A minibinder against a bacterial DUF2380 domain-containing protein

The surface this binder covers on its target, a bacterial DUF2380 domain-containing protein, runs from a hydrophobic patch of phenylalanine and leucine, across a strand bearing glutamate and lysine, to a loop and neighboring helices. The binder has 67 residues in three helices, with a loop between the second and third. All structures and outcomes here come from a prediction model, not from measurement.

Target sequence: MQRLKLISNQRNLLLIFLLFVPSAHADVRMAILNFELKDLTLAPGTEAELERTASIAPLLRNELEKKYGYQIIAIGSHIQEKADVSVGYLFGHADVAADLCKQHGADWIVAGRLHKPSFLFAYIIAHLTNCNTKKPAGNYTIEVKGYAKNLTARGVENLAIKINQSIHTE

Starting binder: QISREELAEIARKSGLDQIFLDDLRREMRKEGVDLGDDLDDVDEEIYERVFEKVEKRIRRRAERIMQ

This is the structural model for those sequences.
Amino acid sequence: MQRLKLISNQRNLLLIFLLFVPSAHADVRMAILNFELKDLTLAPGTEAELERTASIAPLLRNELEKKYGYQIIAIGSHIQEKADVSVGYLFGHADVAADLCKQHGADWIVAGRLHKPSFLFAYIIAHLTNCNTKKPAGNYTIEVKGYAKNLTARGVENLAIKINQSIHTE
Amino acid sequence: QISREELAEIARKSGLDQIFLDDLRREMRKEGVDLGDDLDDVDEEIYERVFEKVEKRIRRRAERIMQ
């Protein structure tokens, strides 16, 4: 009698628990670092290029969250700056980025760069790292042919598609 | 034909980047669009067409410099 009631209550509690588990709904837990500007032009680091570069991570966080239902895990800018011991360190060291990622409770981390080799072309470059394995899981290069807001936003939309494909393609 | 990386390096070293921006602004004005210094939105179809046109001109100049 008591064992049967306990089993029934446990099955009902499991059903209710599964319905209310906050991160069980196939949520991807992702940290997205601020992007860095690598400007090789004769006029490096203009206000417009710094603003464009600063817009990329927020745009990508919003795109993945709104369209794909990702849980975005915050890493504070001061934490990133401290961990990034030189320009491009986290971008170039997937294992270090993965450690930072796990310390904040994420399963994936994106490190990225706006690479501007000339006024002709700019590239949004991103590295996806699986923070559990500490291994690279994707490398993406998106061409942006100008710095208008809609061109940058479109580049970020394309980046989000590629990231989501990599995570959900088996 | 030179790679995009080679084009970017030649353009940076040879001042073709500035010629590109001047040409791009001029061609966009012919389409009725003033490209400013700000990040305002552009008509993507017009911009892509003009960009491709101007890129071809700059690429030919870069290839002549390589000779």

The first candidate, A8N in helix 1, far outperforms the start in silico. The alanine only rests against target P117, whereas asparagine also reaches target S118 and hydrogen bonds to both S118 and Y123. A short amide probably suits these hydroxyls at the edge of the hydrophobic patch. This becomes the working design.

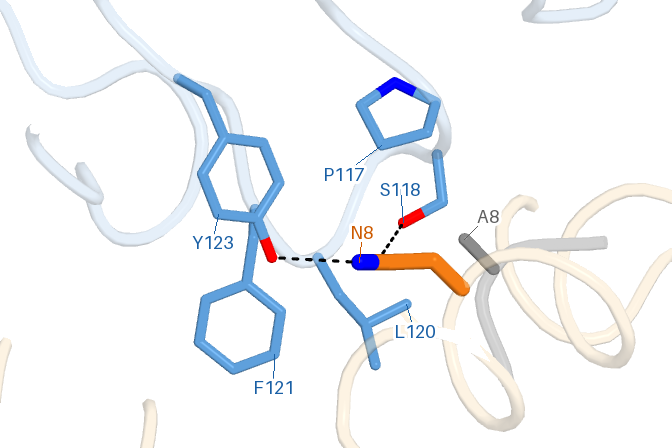
A8N beside target P117, S118 and Y123, with the old side chain gray, the new one orange and target residues blue. Here and below, any dashes link polar atoms that lie close in one sampled model; the text follows the consensus of the predictions, so the two can differ.

D40E, in the loop, is predicted to be neutral. The aspartate grazes target K149 and N150, and the glutamate forms a backbone hydrogen bond with K149. That bond needs no particular side chain, so the extra length may offer little. D40 stays.

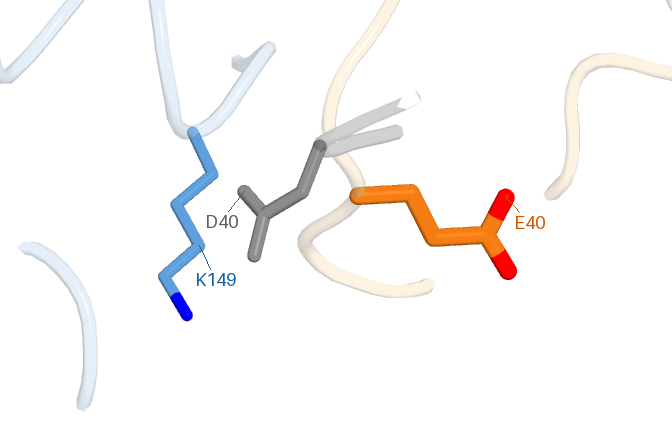
D40E near target K149, with the old binder laid onto the new pose.

With R25L+F51D+E55Y, predicted binding is far weaker. In the working design, R25 in helix 2 skims target Y147, while in helix 3 F51 lies against target L120, F121 and K145, and E55 against F121. The candidate cannot be placed reliably. A carboxylate facing hydrophobic residues is a plausible culprit, though the substitutions are not separated.

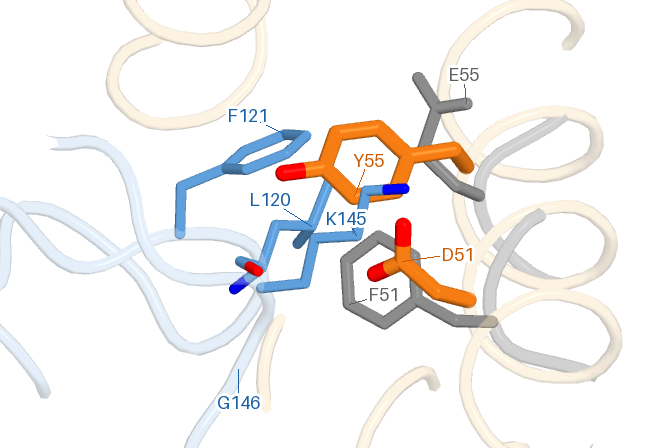
F51D and E55Y laid onto the earlier pose, near target L120, F121 and K145.

L7V+D17Q+E48D, one change per helix, is strongly disfavored by the calculation. Beforehand, L7 touches target L120, D17 fits against target S118 and F119, and E48 pairs with target K145. No dependable complex emerges. Shortening two side chains and neutralizing another may loosen several parts of the interface together.

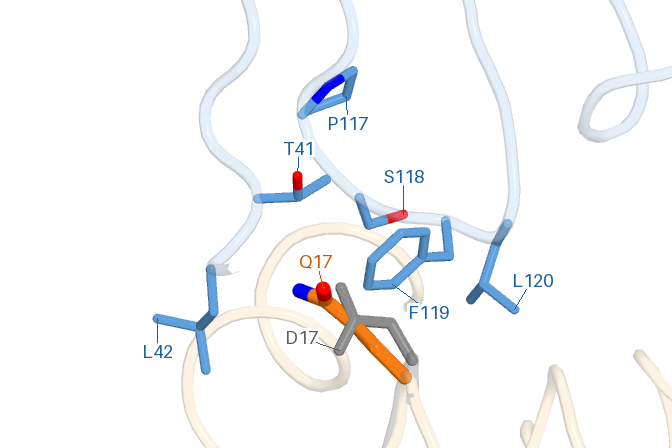
D17Q beside target P117, S118, F119 and L120.

For K13E+L39Y+E52D, predicted affinity rises, and all three are carried forward. Loop residue L39 contacts target Y147. The tyrosine adds packing against target A48, E49 and R52, hydrogen bonds to target E49 and K116, and a backbone bond with K149. A ring tipped with a hydroxyl seems well matched to this partly charged surface. In helix 3, binder D52 makes a salt bridge to target K145 that E52 lacked, while binder E48 loses its own. Position 13 in helix 1 has no persistent contact either way. The tyrosine changes the most, but the credit belongs to the set.

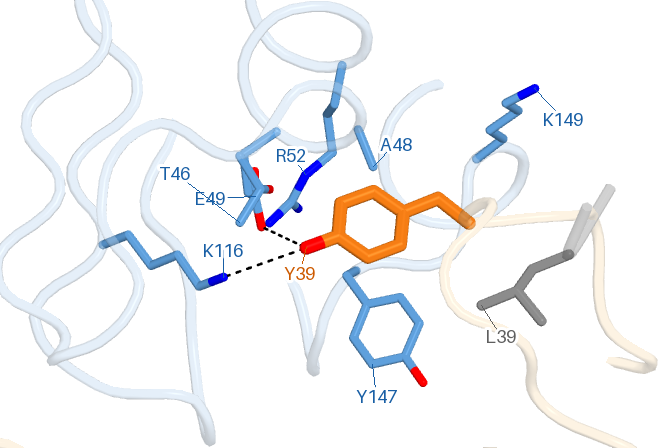
L39Y among target A48, E49, R52, K116 and Y147, with the old binder laid onto the new pose.

R12W+Y39F+D52Y underperforms in silico by a wide margin. In helix 1, tryptophan trades the arginine's contact with target L40 and its bond to the P117 backbone for packing on target L42, and binder N8 loses its hydrogen bonds. F39 lacks the bonds to target E49 and K116, and Y52 leans on target K145 without a salt bridge. The combined loss of polar interactions probably outweighs the new packing.

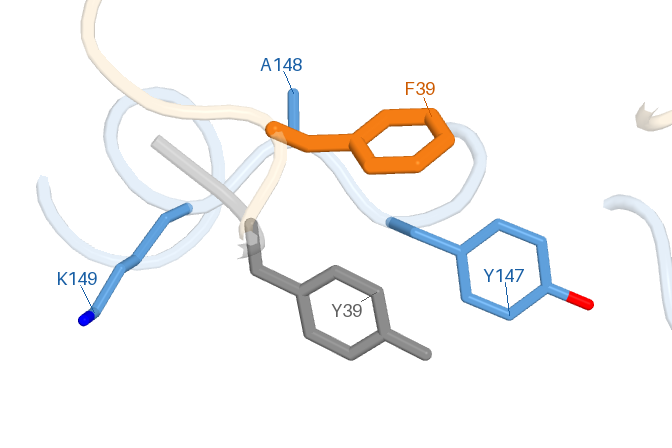
Y39F near target Y147, A148 and K149, with the old binder superposed on the new pose.

D40Y leaves predicted binding essentially unchanged and is not kept. Like glutamate, tyrosine turns a glancing loop contact into a backbone bond with target K149. Such different side chains faring alike suggests that this position works mainly through its main chain.

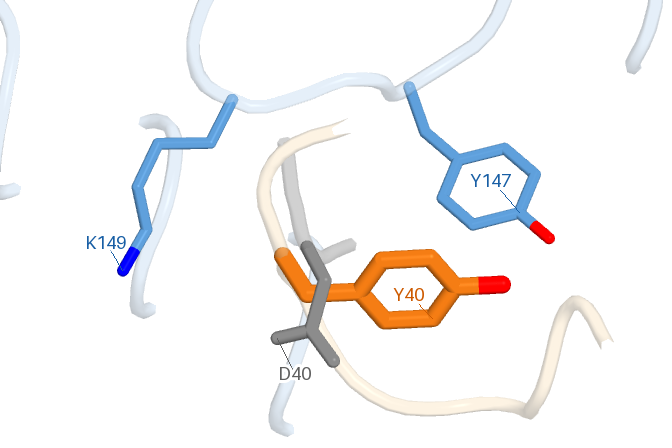
D40Y beside target Y147 and K149.

A11L, in helix 1, is predicted to be highly deleterious. Alanine only brushes target L120, and leucine packs against it. The contacts do not explain the loss, although there may be too little room for a larger residue.

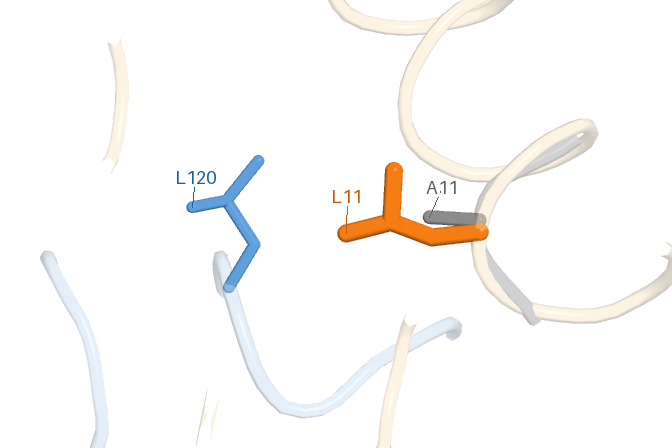
A11L next to target L120.

Predicted affinity falls with F51Y. The ring keeps its contacts with target L120, F121 and K145 and gains a hydrogen bond to the L120 backbone. However, binder E55 leaves target F121, and binder Y39 rearranges. Accommodating a hydroxyl at this hydrophobic patch may cost more than the bond returns.

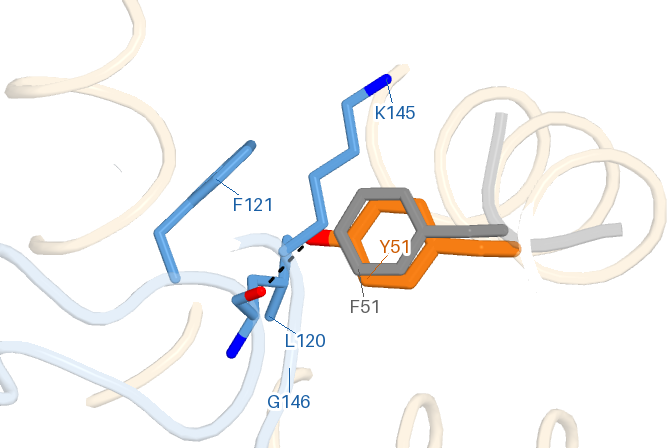
F51Y against target L120, F121 and K145.

The calculation disfavors I58L, in helix 3. Isoleucine scarcely reaches target L120, while leucine makes fuller contact. As at position 11, closer packing on L120 brings no benefit, and the contacts leave the reason unclear.

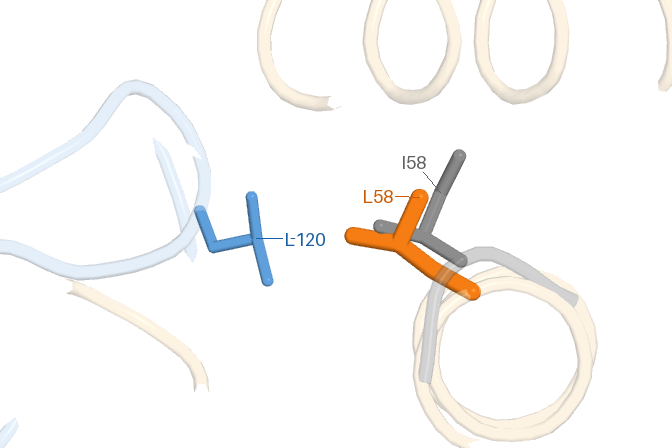
I58L beside target L120.

With I58P, predicted affinity drops steeply. Contact with target L120 is marginal before and after, so the likelier cause is internal: proline lacks an amide hydrogen and probably distorts helix 3.

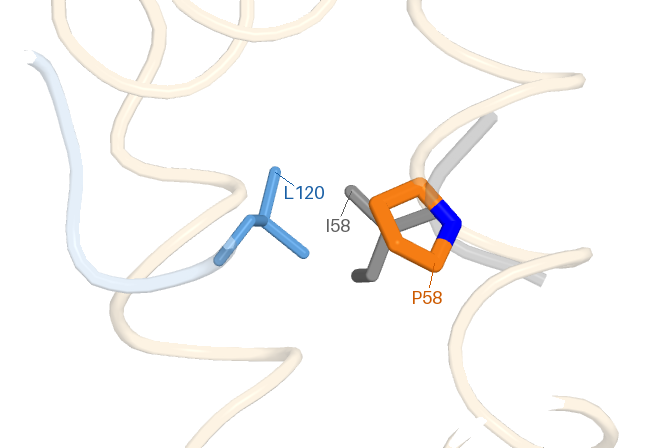
I58P near target L120.

Y47I, also in helix 3, makes predicted binding much weaker. The tyrosine lies against target K145 and L151 and hydrogen bonds to the K145 backbone. With isoleucine, the binder's placement is uncertain. A short, branched side chain presumably replaces neither the ring's reach nor its hydroxyl.

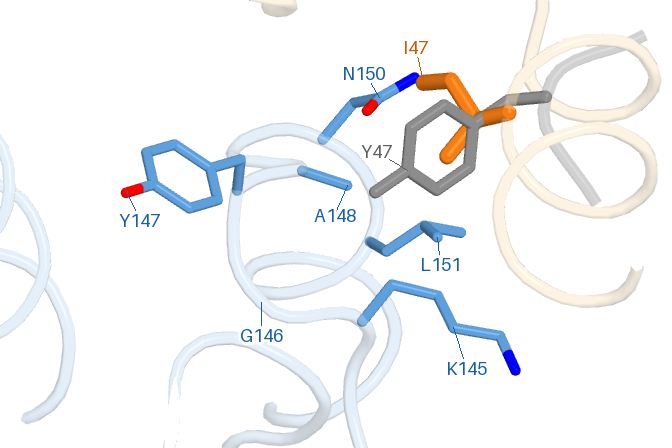
Y47I among target K145, G146 and L151.

A11Y is heavily disfavored by the calculation. The alanine's light touch on target L120 becomes an equally light one on F121, while binder L7, N8 and F20 lose packing on target L120, S118 and F119, respectively. Together with A11L, this suggests that bulk here keeps the binder from seating properly.

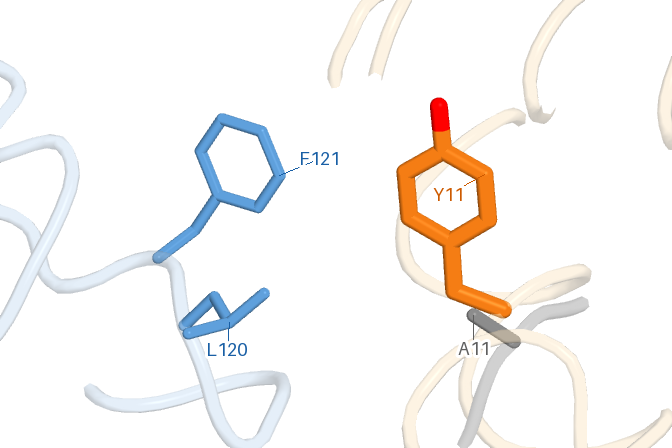
A11Y near target L120 and F121.

D17I+D41N+E44Y greatly underperforms in silico. In the working design, D17 hydrogen bonds to the backbone of target F119, loop residue D41 to that of target N150, and E44 in helix 3 touches target L151 and pairs with R154. The model finds no trustworthy arrangement without these acids, though their individual importance is unresolved.

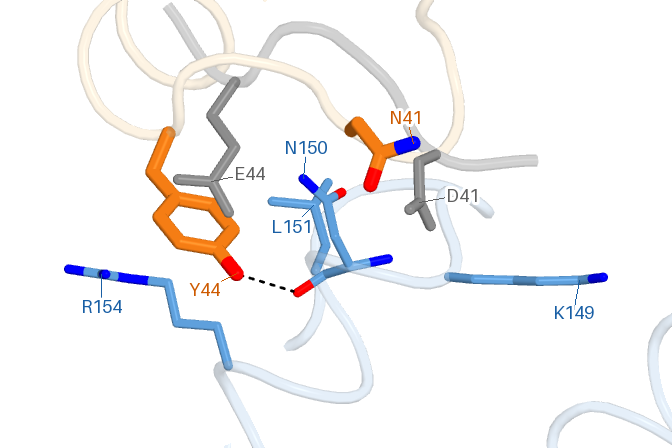
E44Y and D41N beside target N150, L151 and R154.

D38E, in the loop, is predicted to be beneficial and joins the working design. Aspartate has no lasting contact, and glutamate only just reaches target A48 and Y147. The larger change is next door, where binder Y39 gives up target Y147 and its backbone bond with K149, gaining packing on target E51 and T152 and a hydrogen bond to target S55. Binder V42 also leaves target L151. The benefit may come from resettling the loop, although a similar Y39 shift accompanies the disfavored F51Y.

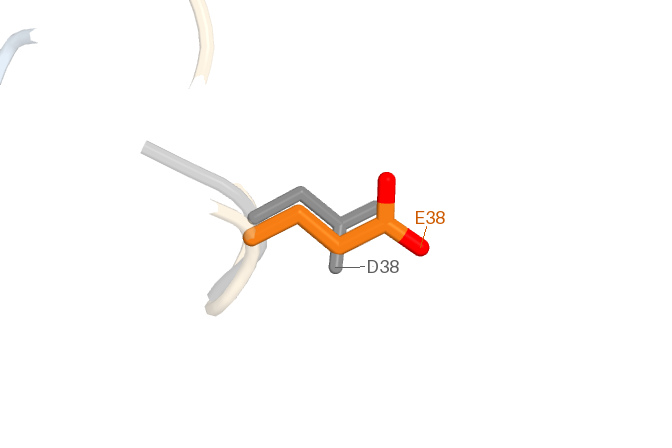
D38E, with no target residue close enough to be drawn.

Predicted affinity falls sharply with F51V. The ring spanning target L120, F121 and K145 is gone, and no reliable binding mode remains. Valine is hydrophobic too, so size and shape apparently matter here.

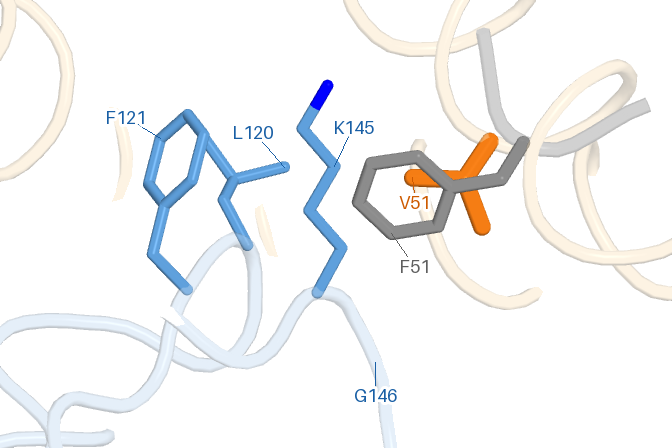
F51V beside target L120, F121 and K145.

E55Q, in helix 3, underperforms in silico. Both side chains rest on target F121, but farther off, the binder's G36 backbone loses its bond to target Y147, and Y39 exchanges its bond to target S55 for a backbone bond with K149. The charge may matter, though the local contacts do not show why.

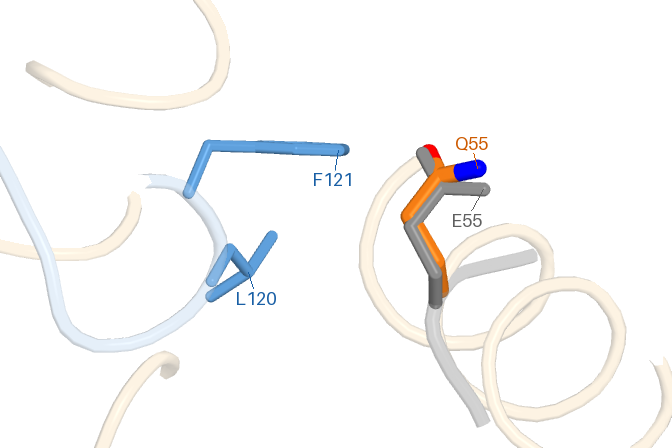
E55Q near target L120 and F121.

The best design overall is A8N+K13E+D38E+L39Y+E52D, which far outperforms the start in silico and has a confidently predicted interface.

Final binder: QISREELNEIARESGLDQIFLDDLRREMRKEGVDLGDEYDDVDEEIYERVFDKVEKRIRRRAERIMQ

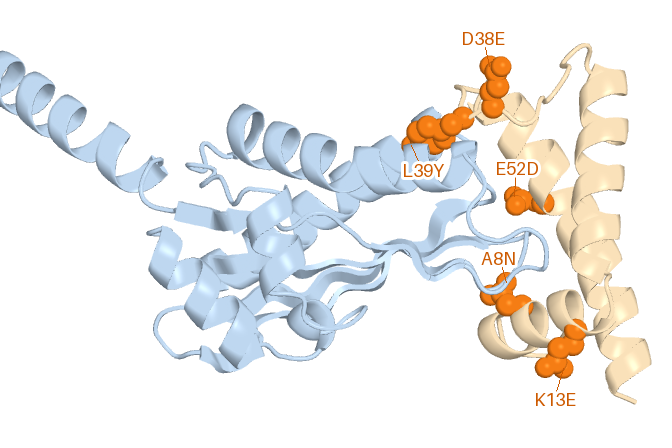
The final complex, with the target pale blue, the binder pale orange and side chains that differ from the start as orange spheres.

The predictions favor a binder that covers target F119, L120 and F121 with hydrophobic side chains at positions 7, 20, 21 and 51, with phenylalanine preferred at 51. Around that patch they favor polar partners: asparagine at 8 for target S118 and Y123, and tyrosine at 47 for the target K145 backbone. Grouped substitutions give less direct support for arginine at 12, tyrosine at 39, aspartates at 17 and 41 for the target backbone, and acids at 44, 48 and 52 facing target R154 and K145. Glutamate is preferred at binder positions 38 and 55, while 40 tolerates both replacements tried. The calculations argue against bulk at 11, leucine or proline at 58, a small branched residue at 47 or 51, and trading hydrogen bonds and salt bridges for extra hydrophobic contact.